The target is the LacI family transcriptional regulator-like protein from Kuravirus, and the sequence used here may be only one domain of it.

Target: MLRKRLGEDNISMKYYLIEYKSRFWTDAYNVVASCKKEVVDGENPIEATQKLEQSCKDAGCSYELIDIKEVS

The binder is a nanobody, a single antibody domain that binds mainly through three loops, CDR1, CDR2 and CDR3.

Starting design: QVQLVESGGRLVQTGGSLRLSCAASGDTSSIRIMGWFRQAPGKEREFVAAISTISGNTYYADSVAGRFTISRDNAKNTVALQMNSLKPEDTAIYYCAAISSTLTRGLELYWGQGTQVTVSS

Residues are numbered sequentially along each chain, not by an antibody scheme. Both the complexes and the verdicts on binding below are computed from models of target and binder together; nothing here is measured.

The first variant carries two edits, R32F in CDR1 and T102D in CDR3. In the starting design, which is the current lead, R32 forms a salt bridge with the target's E64, hydrogen-bonds through its side chain to the backbone of L65, and lies against L65 and I66. T102 makes only slight contact with the target's Y63 and E64. The double variant is a far poorer predicted binder, and the lead stands. The model no longer places either residue reliably. Phenylalanine has no charge to offer E64, and an aspartate near that same glutamate could add repulsion, but the two effects can't be separated here.

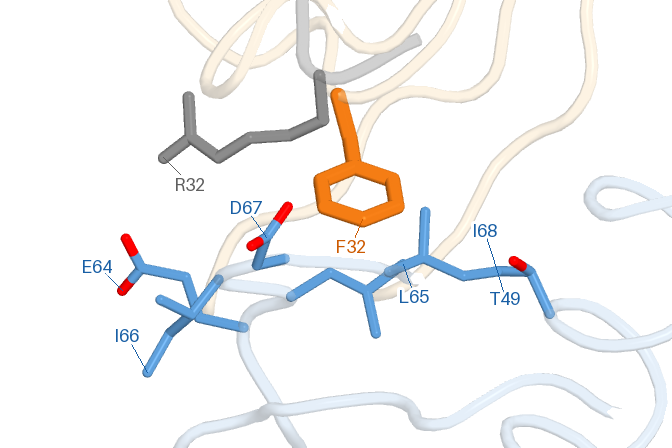
Close-up of R32F, with the old side chain in gray, the new one in orange and target residues T49, E64, L65, I66, D67 and I68 in blue. Throughout, dashed lines are the polar contacts of just the one model drawn; the discussion ignores those that don't recur across predictions.

Next comes L107V, in CDR3. L107 rests on the target's T49, Q50 and E53, and its own backbone hydrogen-bonds to E53. With valine there, the design is a poorer predicted binder than the current lead, which is kept. V107 holds on to the backbone bond and to T49 and E53, swaps Q50 for Y63, and leaves nearby contacts slightly rearranged: I99 gains T49, L103 gains a backbone bond to S62, and R32 loses I66. With so much preserved, the contacts don't clearly explain the drop.

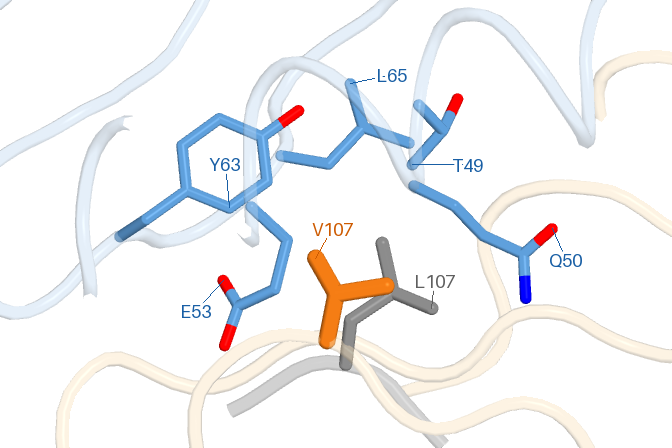
Close-up of L107V with target residues T49, Q50, E53, Y63 and L65.

The following variant is I33Q, in CDR1. I33 sits against the target's L65 and I68, two greasy side chains. The edit makes a far poorer predicted binder, so the lead is unchanged. Q33 has no dependable position in the model. A likely reason is polarity: glutamine's amide prefers water or a hydrogen-bonding partner to an oily neighborhood.

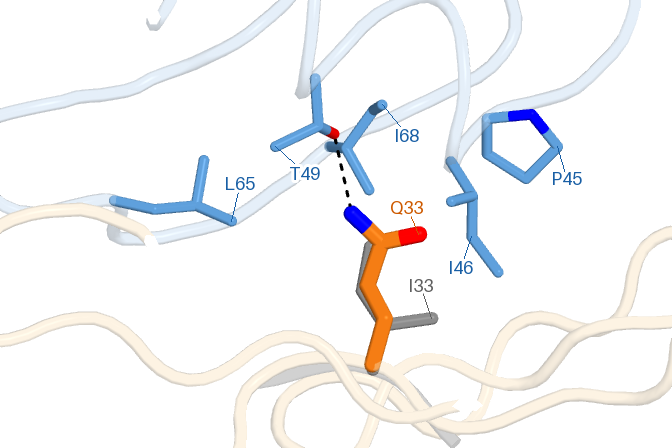
Close-up of I33Q with target residues P45, I46, T49, L65 and I68.

Two edits arrive together in the next variant, I54G in CDR2 and I99N in CDR3. I54 leans on the target's D67, while I99 covers I46. Against the current lead, the pair is a far poorer predicted binder and is dropped. Neither new residue can be placed with confidence. Glycine removes a side chain and asparagine puts a polar group beside a hydrophobic residue, so either could do harm; the variant doesn't say which does.

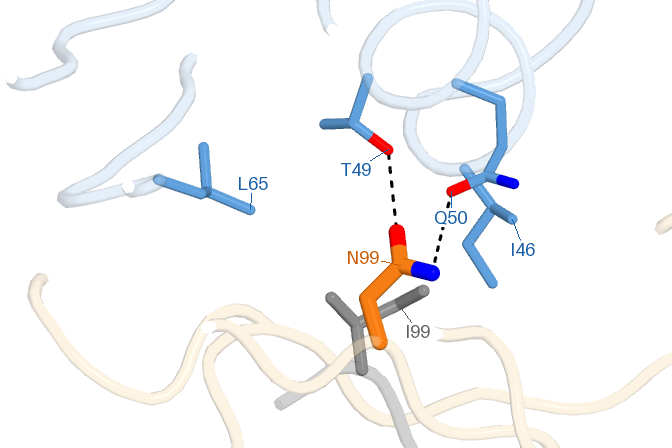
Close-up of I99N with target residues I46, T49, Q50 and L65.

N57T is a single edit in CDR2. The side chain of N57 hydrogen-bonds to the backbone of the target's I68. Predicted binding is poorer with threonine, and the current lead carries on as before. T57 keeps no lasting contact with the target. Threonine can also hydrogen-bond, but its shorter side chain, which lacks the amide, apparently doesn't replace what asparagine does here.

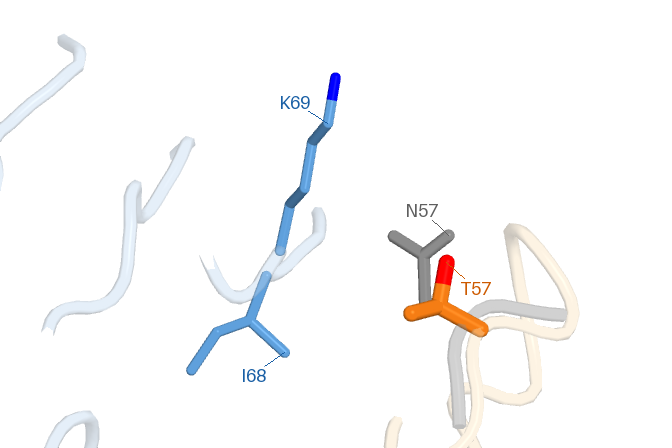
Close-up of N57T with target residues I68 and K69.

L107Y returns to the CDR3 position that lies on T49, Q50 and E53 of the target, with its backbone bonded to E53. This variant, too, is a poorer predicted binder than the lead, and leucine stays. On paper Y107 gains: it hydrogen-bonds to T49, touches Y63 as well as the three earlier residues, and leaves I33 in contact with I46. The backbone bond to E53, however, is gone. That loss may contribute, though it can't be the whole story at this position, since V107 keeps the bond and still falls short.

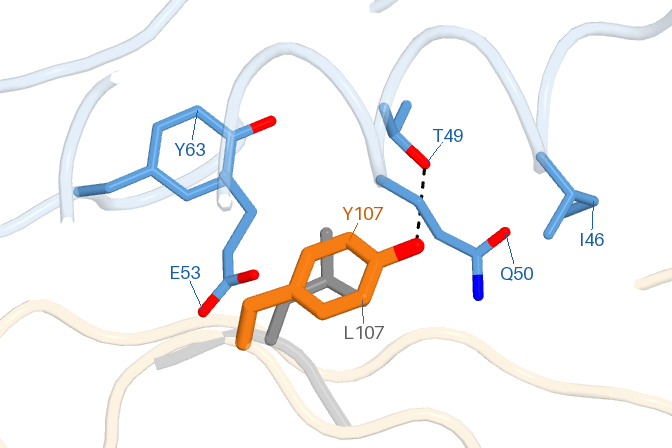
Close-up of L107Y with target residues I46, T49, Q50, E53 and Y63.

One residue earlier in CDR3, the edit is G106K. G106 just grazes the target's E53 and Y63. The lysine variant is a poorer predicted binder, and the current lead keeps its glycine. K106 makes only glancing contact with E53 and forms no salt bridge with it, despite the opposite charges. The long side chain therefore brings no visible gain, but the contacts alone don't account for the loss.

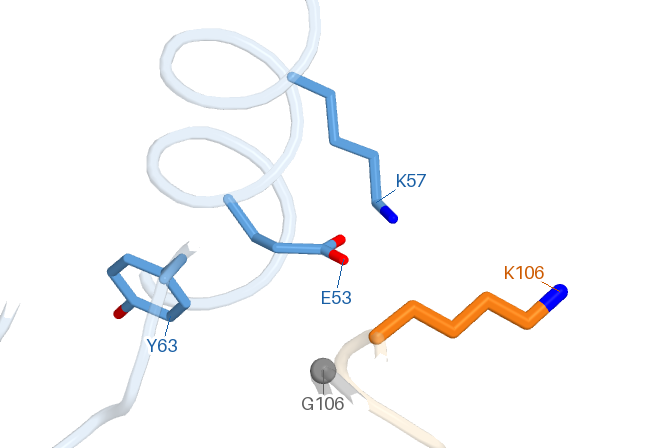
Close-up of G106K with target residues E53, K57 and Y63.

The next variant combines S52N in CDR2 with L107S in CDR3. S52 hydrogen-bonds to the target's D67; L107 has the contacts with T49, Q50 and E53 already described. Together the edits give a far poorer predicted binder, and neither is retained. The model loses a trustworthy position for both residues. Serine is smaller and more polar than leucine, and asparagine is bulkier than serine, so both are plausible culprits and the blame stays shared.

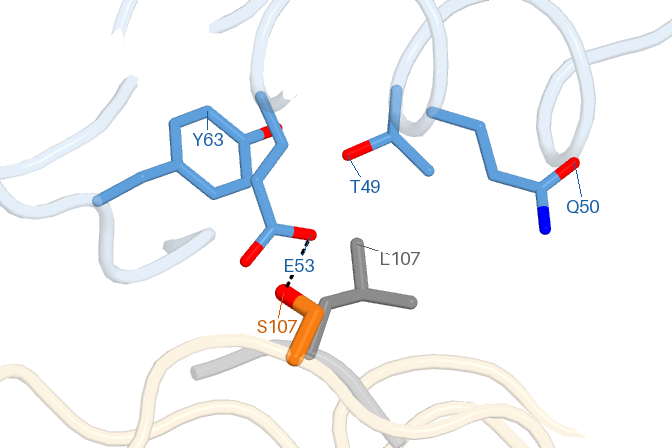
Close-up of L107S with target residues T49, Q50, E53 and Y63.

S101V tests CDR3 again. S101 touches the target's E64 and L65, and its side chain hydrogen-bonds to the backbone of L65. The variant is a far poorer predicted binder than the current lead, which remains in place. V101 can't be positioned with confidence. Valine is close to serine in size but has no hydroxyl, so the lost hydrogen bond is the likeliest reason.

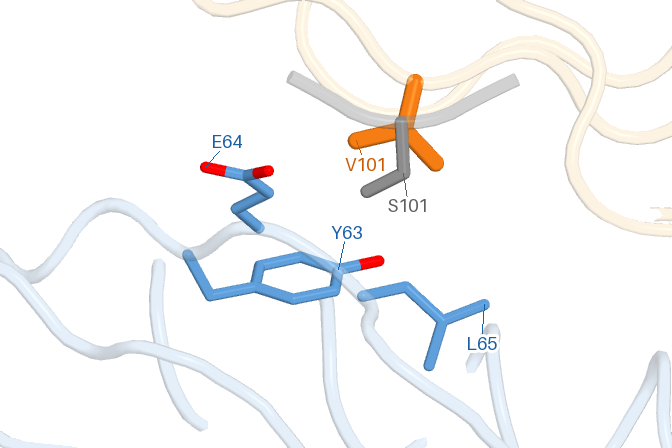
Close-up of S101V with target residues Y63, E64 and L65.

I54R places a charged residue in CDR2 where I54 rests on the target's D67. Here the variant is a better predicted binder, and it becomes the current lead. R54 forms a salt bridge with the target's E19 while lying against I66 and D67. The positive charge in a patch that holds two acids, E19 and D67, probably accounts for the gain.

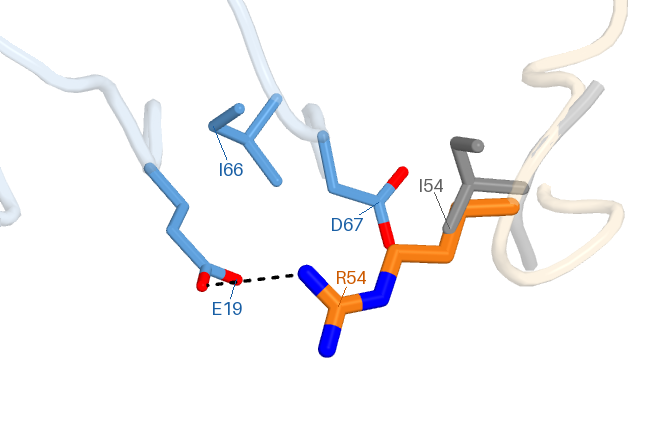
Close-up of I54R with target residues E19, I66 and D67.

On this new lead, L103F alters CDR3. L103 packs among the target's K21, S22, R23, S62 and E64. The phenylalanine variant is neither a better nor a poorer predicted binder to any clear degree, so leucine is kept. F103 reaches W25 and retains R23 and S62, but gives up K21, S22 and E64. Elsewhere, R32 loses its salt bridge with E64, and S101 its contact with the same residue. The new aromatic contact may roughly offset these losses.

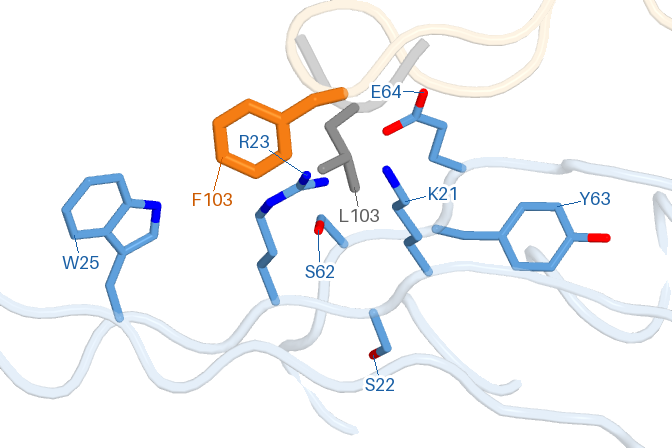
Close-up of L103F with target residues K21, S22, R23, W25, S62, Y63 and E64.

Another pair follows: Y59R in CDR2 and L109I in CDR3. Y59 spreads over the target's Y16, P45, I68, K69 and E70, and its side chain hydrogen-bonds to the backbone of I68. L109 only brushes Q50. Predicted binding is about level with the current lead, and the pair isn't carried forward. R59 gains a salt bridge with E70 and a hydrogen bond to Y16, yet it lies near K14, which has the same charge, and the binder's D62 loses its salt bridge with K14. I109 lightly touches I46 and Q50. Attraction to E70 and repulsion from K14 may largely cancel.

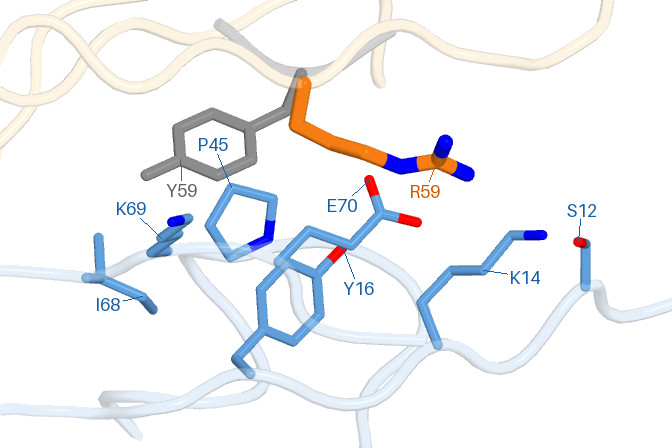
Close-up of Y59R with target residues S12, K14, Y16, P45, I68, K69 and E70.

Y59E comes together with L107A. Y59 has the broad contacts just listed; L107 now touches Y63 as well as T49, Q50 and E53, and its backbone still bonds to E53. The double variant is a better predicted binder and becomes the current lead, with both edits retained. E59 forms a salt bridge with the target's K14 and stays against Y16, P45 and E70, although its charge matches that of E70. A107 keeps the backbone bond and Y63 but sheds the other contacts. L109 gains I46, and S101 loses E64. The new salt bridge is a plausible source of the gain, but the share owed to each edit is unknown.

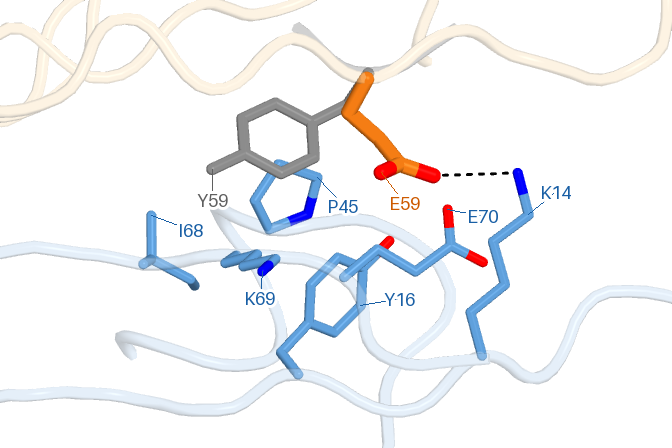
Close-up of Y59E with target residues K14, Y16, P45, I68, K69 and E70.

R32T and S101N are tried as a pair, in CDR1 and CDR3. R32 still has its salt bridge with E64, its side-chain bond to the backbone of L65, and its contacts with L65 and I66. S101 bonds to that same L65 backbone and touches the L65 side chain. This is a far poorer predicted binder than the lead, and both edits are discarded. Neither residue settles into a reliable position. Threonine lacks the charge to pair with E64, and asparagine is larger than serine; which matters more is left open.

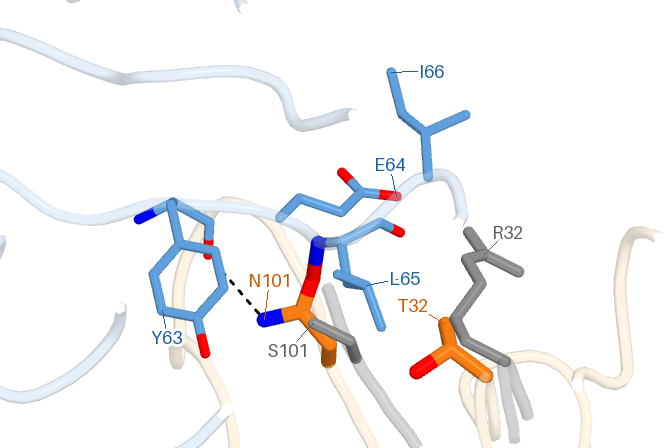
Close-up of S101N and R32T with target residues Y63, E64, L65 and I66.

E59D shortens the acid in CDR2 by one carbon. E59 is paired with the target's K14, lies on Y16 and P45, and sits near the like-charged E70. The aspartate variant is a better predicted binder, and it takes over as the current lead. D59 keeps the salt bridge with K14, adds a hydrogen bond to Y16, and remains near E70. I33 gains P45, while D62 loses its salt bridge with K14. The shorter acid seems to fit this spot better, perhaps because it can serve both K14 and Y16.

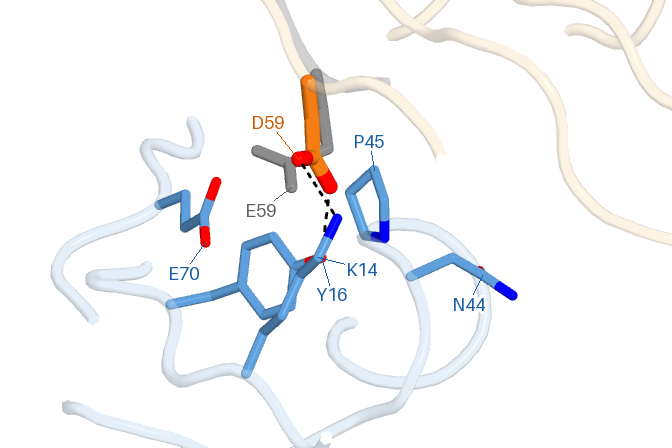
Close-up of E59D with target residues K14, Y16, N44, P45 and E70.

R54Y revisits CDR2, where R54 has its salt bridge with the target's E19 and its contacts with I66 and D67. Tyrosine gives a poorer predicted binder, so the current lead keeps arginine. Y54 still touches I66 and D67 but has no bond to E19. Since the other contacts survive, the missing charge pair is the likely reason.

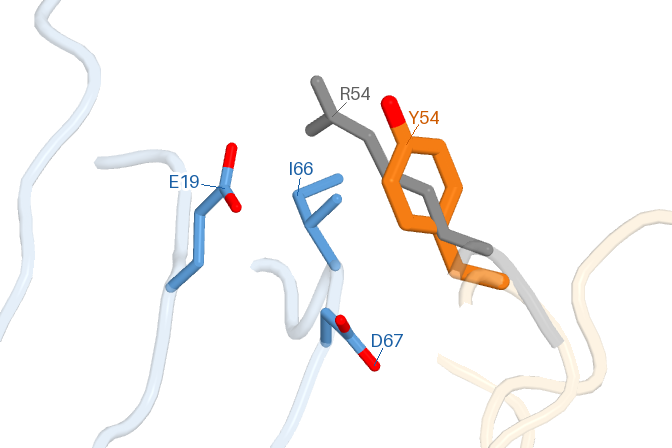
Close-up of R54Y with target residues E19, I66 and D67.

The overall best is therefore the starting design with I54R, Y59D and L107A, a far better predicted binder than the start.

Final design: QVQLVESGGRLVQTGGSLRLSCAASGDTSSIRIMGWFRQAPGKEREFVAAISTRSGNTDYADSVAGRFTISRDNAKNTVALQMNSLKPEDTAIYYCAAISSTLTRGAELYWGQGTQVTVSS

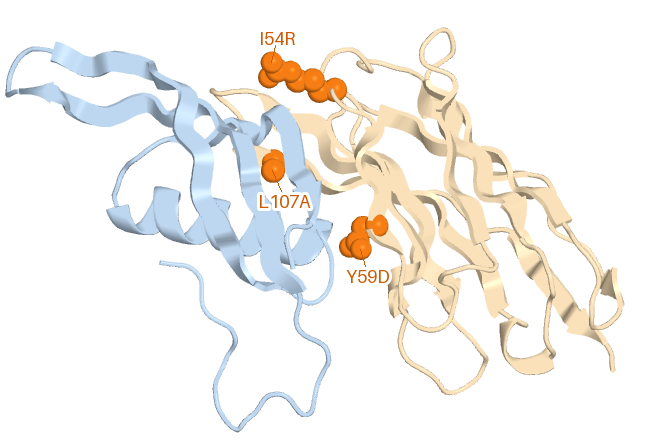
The whole final complex, with the target in pale blue, the binder in pale orange and the side chains that differ from the start as orange spheres.

What the predictions favor for this target is a binder that matches charges around a greasy center. Position 54 does best with arginine, which pairs with E19; isoleucine and tyrosine both fall short of it. Position 59 favors a short acid facing K14: aspartate beats glutamate directly, whereas the step from tyrosine to glutamate is known only alongside L107A. Position 33 calls for a hydrophobic side chain against L65 and I68, and 101 for a small one that can hydrogen-bond to the backbone of L65, as serine does. N57 is worth keeping for its bond to I68, and G106 is better left as glycine than changed to lysine. R32 looks important for E64 and L65, though it is only ever changed along with another residue. Position 103 accepts leucine or phenylalanine about equally. Position 107 is less settled: valine and tyrosine each do worse than leucine, and alanine succeeds only in company with Y59E. The edits to avoid are those that put a polar group in the greasy center, remove the serine hydroxyl at 101, or give up the charge pair with E19.